Side-chain requirements for a minibinder against a bacterial carrier domain

An arginine, the lone charge among hydrophobic and small polar residues, distinguished the site studied on this carrier domain-containing protein from Pseudomonadota. All structures and binding outcomes described here were computed, and none was measured.

The target sequence was: MKTETMLIQILESVIGVKKVTGDTRFLDIGGNSLNLVEVLKQIKAKTGVAPSPRLFFDKTRSTVAALSAEIDTLREMSSAAAPVAG

The starting minibinder, of 94 residues, was: MSDREKALQKVIDRVYERLEKENPDSPGGLEVKGIPVLQRLPPKDDGVLRYRFSFLVDDKKRGPFYLASVTFRKISPSEPRILRIEIELLEENQ

Predicted structure:
């Protein structure tokens, strides 16, 4: 599953909204202090990584597209490190 | 500042006090981030009105990021009586 599609599904489920797109910002659809924690928990559960909570309040880095790219970066870094951690 | 805002600021200040005690090297670096949530809780057996105020705290000096959830009742419109403080670490120091 594409990371952006996954994040859209999480946001729609947790916040209870529809029509989430790549340009959607977390705060613009009803993101708050409580549902942020649930969103982070679900991202971690599905991908093994969690983006910084601080990004979710940034005007340009809190879009679905930007958060998805950050998740992808963290997954790549985590995956590359895991095979050599022996 | 309204009476509600004064009460909520006192709740925030009490969380700051708790965090500064636990991290004495970080005085004055704490900031509320995001959109706080104020919930009115169902009454318990005693009929007393209770509230839960949840907010994020950014420790700009040391990097940790927290969710604080504070249960309180009102002594007066601007004076909270804090019943419980719950603090969850969301992100470690970088």
């Amino acid at each position: 599953m594409k990371t952006e599609t996954m994040l859209i599904q999480i946001l729609e489920s947790v916040i209870g909204v529809k029509k989430v797109t790549g340009d959607t910002r977390f705060l613009d659809i009803g993101g708050n202090s409580l549902n942020l924690v649930e969103v982070l928990k679900q991202i971690k559960a599905k991908t093994g990584v969690a983006p910084s909570p601080r990004l979710f309040f940034d005007k340009t880095r809190s879009t679905v597209a930007a958060l998805s790219a950050e998740i992808d970066t963290l997954r790549e870094m985590s995956s590359a490190a895991a095979p050599v951690a022996g | 500042m309204s009476d509600r805002e004064k009460a909520l600021q006192k709740v925030i200040d009490r969380v700051y006090e708790r965090l500064e005690k636990e991290n004495p090297d970080s005085p004055g670096g704490l900031e509320v981030k995001g959109i706080p949530v104020l919930q009115r809780l169902p009454p318990k057996d005693d009929g007393v009105l209770r509230y839960r105020f949840s907010f994020l705290v950014d420790d700009k000096k040391r990097g940790p990021f927290y969710l604080a959830s504070v249960t309180f009742r009102k002594i007066s419109p601007s004076e909270p009586r804090i019943l419980r403080i719950e603090i969850e670490l969301l992100e470690e120091n970088q």

In the starting model, binder loop residue I35 lay against target N32 and hydrogen bonded through its backbone to target S33. On the binder's strands, V37 and S54 met target L34, L56 met target S33 and F57, L67 and L90 met target V37, and F65 covered target P53, R54 and F57. Target R54 formed salt bridges with binder D58 and E91 and hydrogen bonds with the backbone of binder G63 and P64. Each candidate was made from, and compared with, the best design so far, termed the parent sequence.

The S54E+D58E+E91H variant was predicted to bind far worse and was dropped. It could not be placed reliably on the target. In the parent sequence, binder E91 had hydrogen bonded to target S52 and paired with target R54, a charge pairing that histidine could not supply. A glutamate beside the hydrophobic target L34, or the longer acid at binder position 58, may also have contributed.

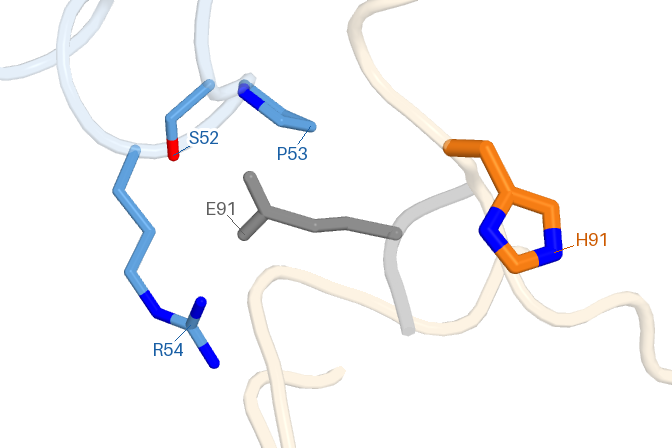
E91H laid onto the parent pose beside target S52, P53 and R54, with the old side chain gray, the new one orange and target residues blue. Here and below, any dashes link polar atoms that lie close in one sampled model; only those that persist from model to model count as bonds in the text.

F55L+L90V weakened predicted binding. Binder position 55 lost its marginal contact with target S33, and the shorter V90 only grazed target V37, against which leucine had packed. Salt bridges appeared from binder E88 to target K41 and from binder E92 to target R54, but apparently did not offset the looser packing and the lost hydrogen bond from binder E91 to target S52.

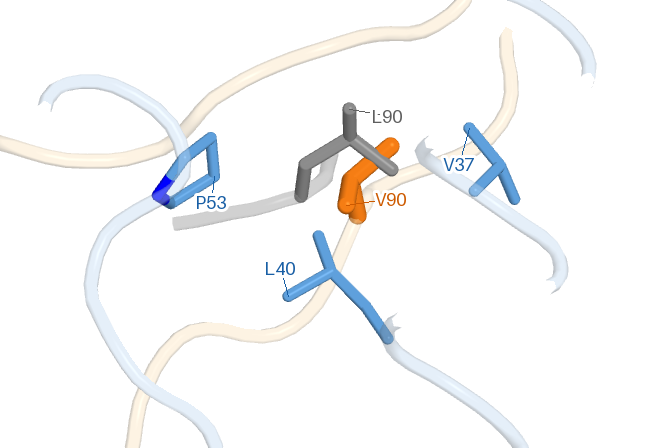
L90V with target V37, L40 and P53.

After I35Y+S54V+L56I, the interface was expected to be far less stable. No dependable binding geometry emerged. Tyrosine may have been too large for the place of binder I35 against target N32, although the substitutions facing target L34, S33 and F57 could not be excluded as causes.

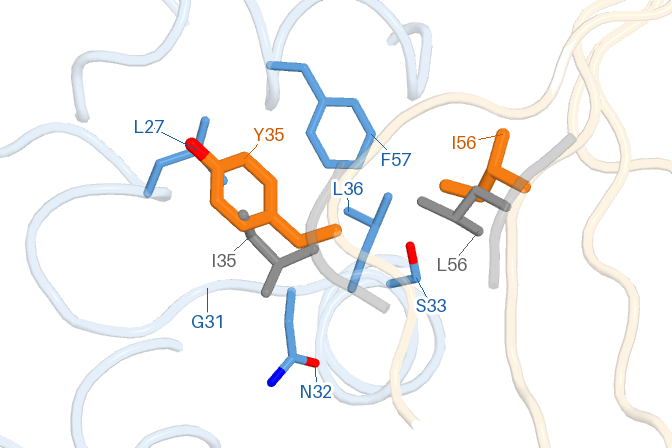
I35Y and L56I with target L27, G31, N32, S33, L36 and F57.

For K33L+S54V+D59L, predicted affinity was higher, and this candidate became the parent sequence. Binder K33 had only brushed target S33, whereas L33, in a shifted pose, formed a backbone hydrogen bond to it and packed against target P53, R54 and F57. Exchanging a positive charge for a hydrophobic side chain plausibly suited this patch of arginine and nonpolar rings. Binder V54 retained the contact with target L34 while offering it a less polar partner, and position 59 remained at the fringe of target R54. The three contributions could not be separated.

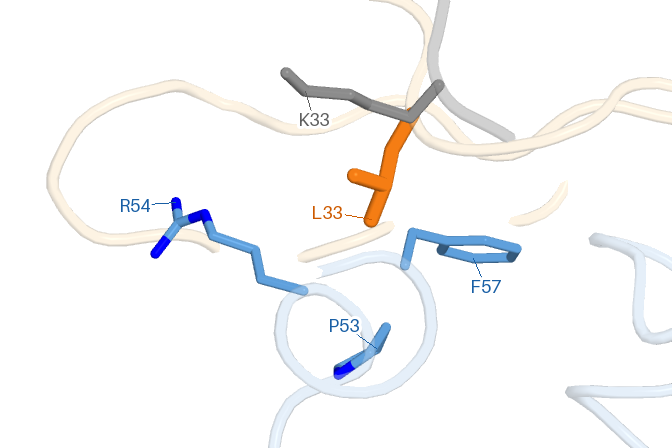
K33L with target P53, R54 and F57.

Y16F+L56G was judged better in the predictions, and both substitutions joined the parent sequence. Binder position 16, in the helix, had no persistent target contact before or after. Glycine at binder position 56 gave up most of leucine's contact with target S33, and binder L33 lost its contacts with target S33, P53 and F57. However, target R54 gained packing from binder D58 and hydrogen bonds from the backbone of binder L59 and G63. Removing bulk may have let the sheet settle around the arginine, though an indirect effect of Y16F remained possible.

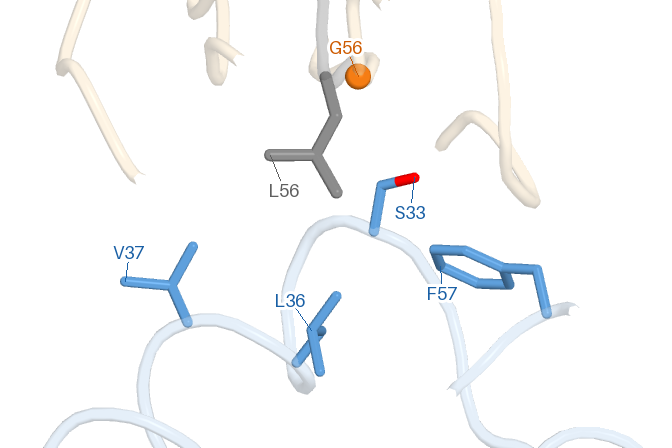
L56G with target S33, L36, V37 and F57.

The G34K+F55L+P64V variant was discarded, its modelled binding being far worse. It had no credible bound arrangement. Binder G34 and F55 had made only light contacts, while the backbone of P64 had bonded to target R54. Since glycine and proline strongly influence backbone shape, replacing them may have distorted the binding surface.

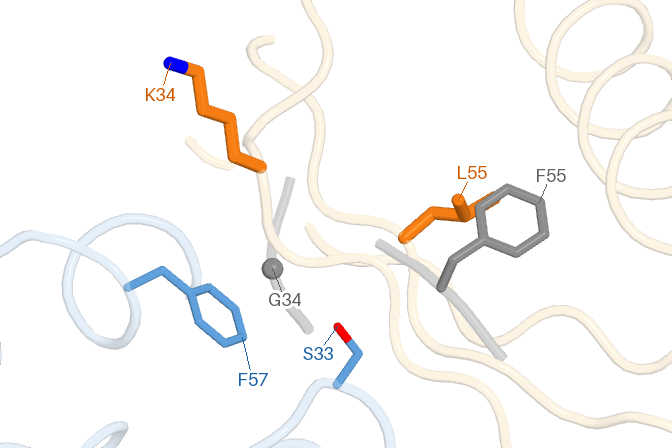
G34K and F55L laid onto the parent pose beside target S33 and F57.

V54I+L90I greatly weakened computed binding. Binder I54 still met target L34, but I90 scarcely reached target P53, on which L90 rested in the parent sequence. Target R54 also lost its contacts with binder L59 and F65. Hydrophobicity was preserved at both positions, which suggested that side-chain shape mattered as well.

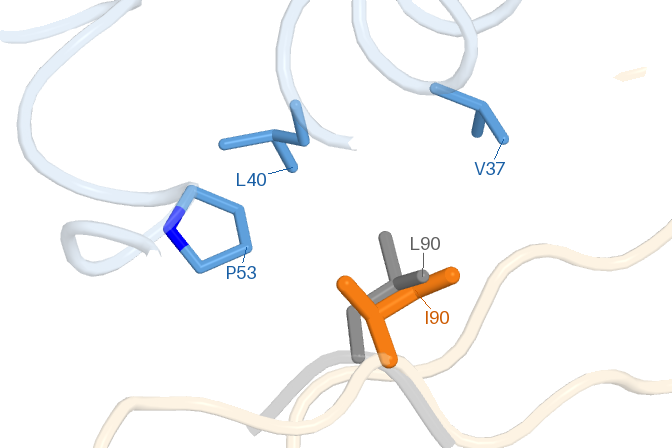
L90I with target V37, L40 and P53.

With D58A+F65Y+E91D, the modelled interface was plausibly less stable. All three binder positions loosened their hold on target R54: A58 could not form a salt bridge, while Y65 and D91 packed only against target P53. Aspartate kept the charge of E91 but seemed too short to reach the arginine or to hydrogen bond with target S52.

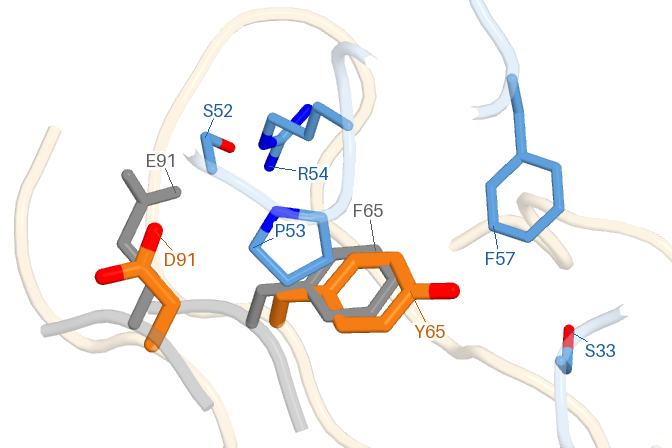
E91D and F65Y with target S33, S52, P53, R54 and F57.

Candidate L33T+F65D+L90R had far lower predicted affinity than the parent sequence. Its position on the target was unresolved. The three original binder residues had together covered target P53 and R54, and polar or charged replacements probably made poor partners for the proline ring and the aliphatic stem of the arginine.

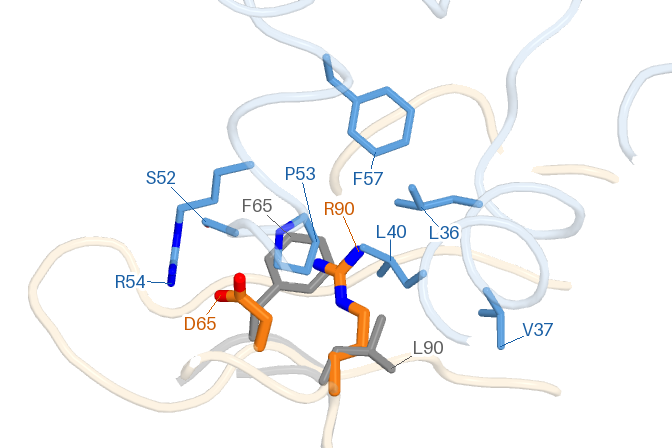
L90R and F65D laid onto the parent pose beside target L36, V37, L40, S52, P53, R54 and F57.

For G34M+I35Y+E91Y, the computed verdict was far worse, and no trustworthy complex was obtained. Two larger side chains may have crowded the binder loop where I35 had met target L27, N32 and S33. Tyrosine at binder position 91 also removed a charge that had paired with target R54.

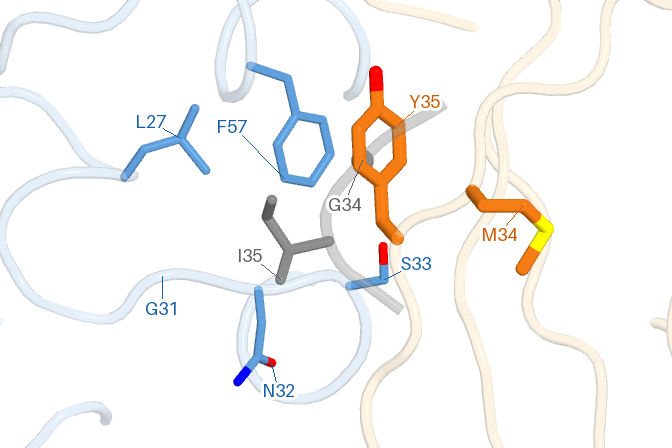
I35Y and G34M laid onto the parent pose beside target L27, G31, N32, S33 and F57.

The L33K+V54S variant was predicted to bind worse and was set aside. Binder K33 formed a backbone hydrogen bond to target S33 but lacked leucine's packing against target R54, while binder S54 still touched target L34. Because this candidate reversed two earlier substitutions and retained L59, it supported a benefit from binder L33, V54 or both.

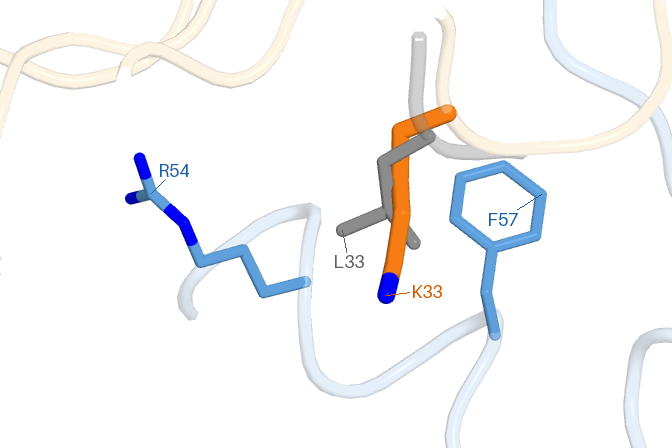
L33K with target R54 and F57.

L33V+V54I+F55Y reduced predicted binding. In a shifted pose, binder V33 still lay against target R54, but binder I54 moved from target L34 to S33, and Y55 made no lasting contact. Target R54 exchanged its bonds to binder D58 and L59 for bonds to binder E31 and K61, apparently a less favorable arrangement.

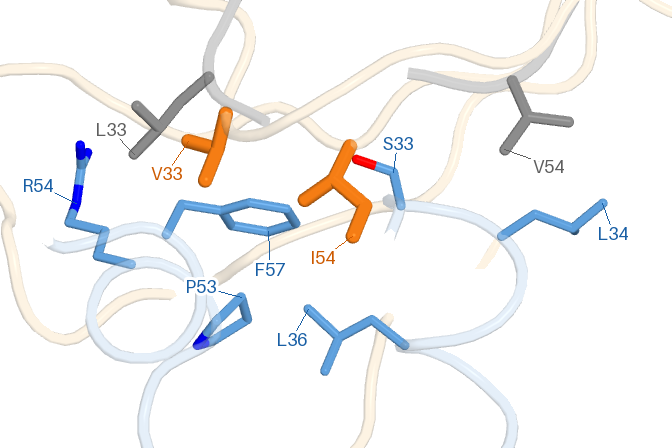
L33V and V54I with target S33, L34, L36, P53, R54 and F57.

The interface after I35L+P64G+E91L was modelled as far less stable. Binder L35 reproduced the contacts of isoleucine, so the other substitutions were the likelier causes. Binder G64 lost the backbone hydrogen bond to target R54, and binder L91 packed against target A50 and P53 without replacing glutamate's polar bonds. The arginine also lost its contacts with binder L59, G63 and F65.

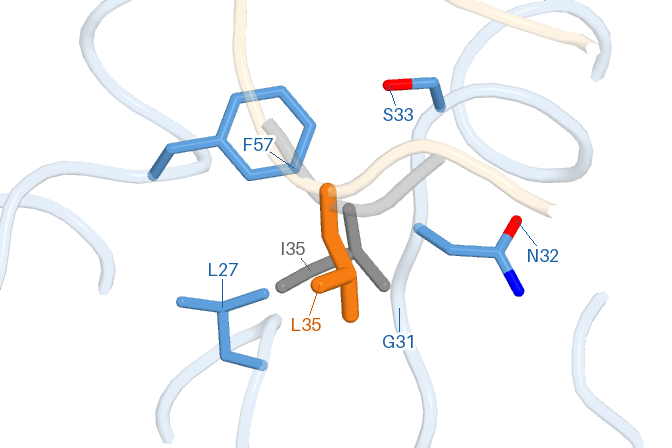
I35L with target L27, G31, N32, S33 and F57.

Relative to the parent sequence, L67V+E88Y+E91G had lower computed affinity. Binder V67 kept its contact with target V37, and Y88 packed there more fully than glutamate had. Binder G91, however, gave up the hydrogen bond to target S52 and the salt bridge to target R54. The added packing seemed insufficient to make up for these polar losses.

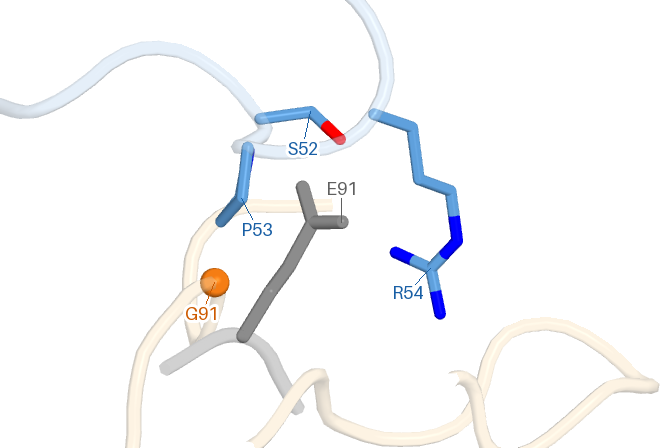
E91G with target S52, P53 and R54.

L33Q+P36Y+F65E was rated far worse in the predictions, which gave it no well-defined pose. Binder L33 and F65 had supplied nonpolar contact to target R54, and F65 also to target P53, so polar replacements may have cost more than a new acid near the arginine could return. Losing binder P36, which had only skimmed target S33, may also have altered the loop.

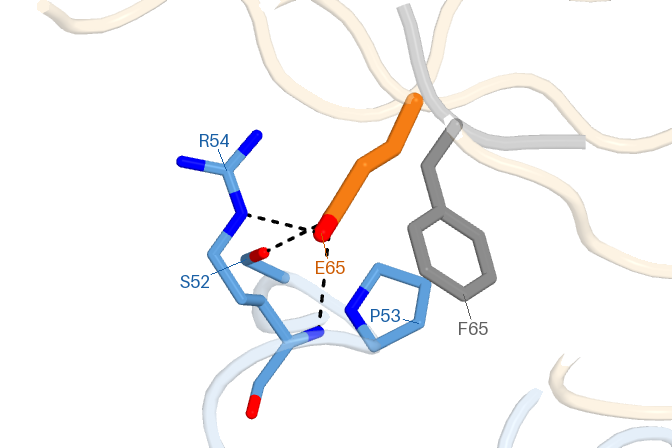
F65E with target S52, P53 and R54.

The F55M+F65I+L67F variant was rejected, with far poorer predicted binding. Binder M55 remained peripheral, I65 still met target P53 and R54, and F67 kept contact with target V37 but not S33. The backbone hydrogen bonds from binder L59 and P64 to target R54 disappeared, suggesting that the reshaped side chains seated the sheet less well.

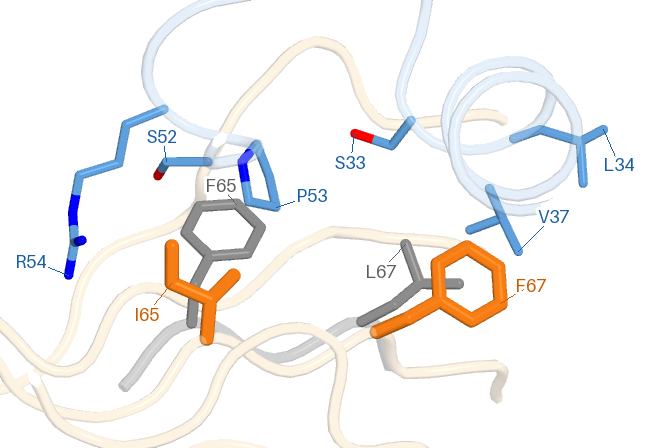
F65I and L67F with target S33, L34, V37, S52, P53 and R54.

I35G+F65I sharply weakened modelled binding. Binder G35 preserved the backbone hydrogen bonds to target S33 but had no side chain to rest on target L27 and N32. Binder I65 kept the packing partners of phenylalanine, yet binder L59 and P64 again lost their bonds to target R54. Either substitution could have been responsible.

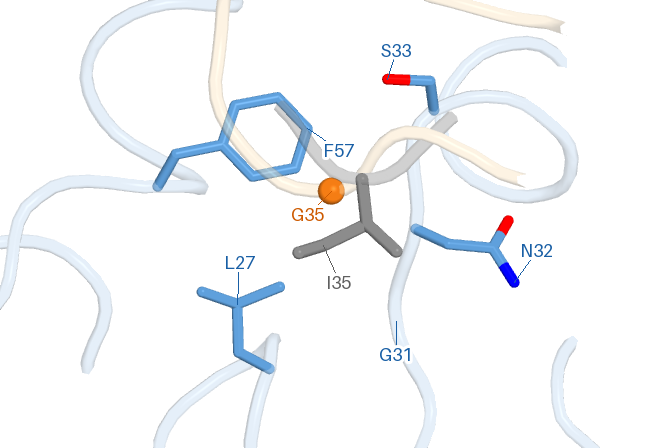
I35G with target L27, G31, N32, S33 and F57.

Following R40V+L67F, the interface was expected to be much less stable. Binder position 40 made no consistent target contact in either form, while F67 added target L34 to leucine's contacts with target S33 and V37. Binder L59 lost its hydrogen bond to target R54, but the contacts did not readily explain so large a decline.

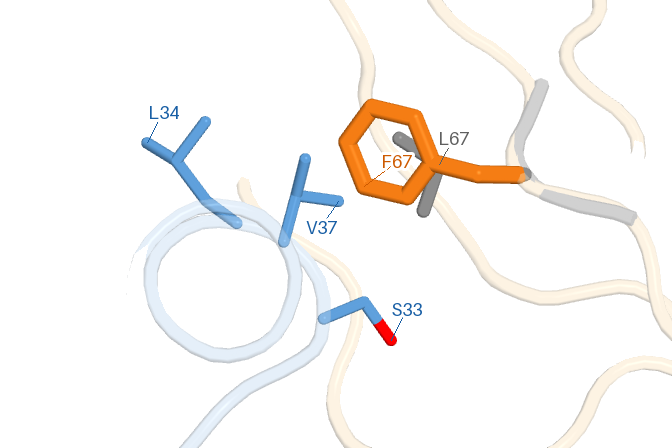
L67F with target S33, L34 and V37.

The best design overall carried Y16F+K33L+S54V+L56G+D59L. It was predicted to bind far better than the starting design, and its interface was modelled with confidence.

Its sequence was: MSDREKALQKVIDRVFERLEKENPDSPGGLEVLGIPVLQRLPPKDDGVLRYRFVFGVDLKKRGPFYLASVTFRKISPSEPRILRIEIELLEENQ

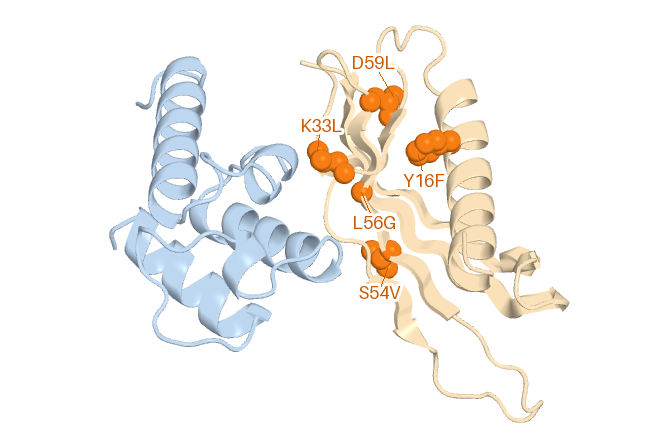
The final complex, with the target pale blue, the binder pale orange and side chains that differ from the start as orange spheres.

Taken together, the predictions favored a binder that surrounded target R54. This meant acids at binder positions 58 and 91, with glutamate at 91 also reaching target S52, and backbone hydrogen bonds from binder positions 59, 63 and 64. Nonpolar binder residues L33, F65 and L90 together covered the arginine and the adjacent target P53. Across the site, binder I35 packed against target L27 and N32 and bonded through its backbone to target S33, binder V37 and V54 met target L34, and binder L67 met target V37. Glycine at binder position 56 appeared helpful, although it was tested only alongside Y16F.

The predictions disfavored candidates that replaced binder E91, put an acid at position 65, enlarged loop positions 34 or 35, or exchanged the leucines at 67 and 90 for other shapes. Because substitutions were always made in groups, these preferences remained inferences. New contacts elsewhere did not ensure better predicted binding, and most poorer candidates that kept a defined pose had lost part of the network around target R54.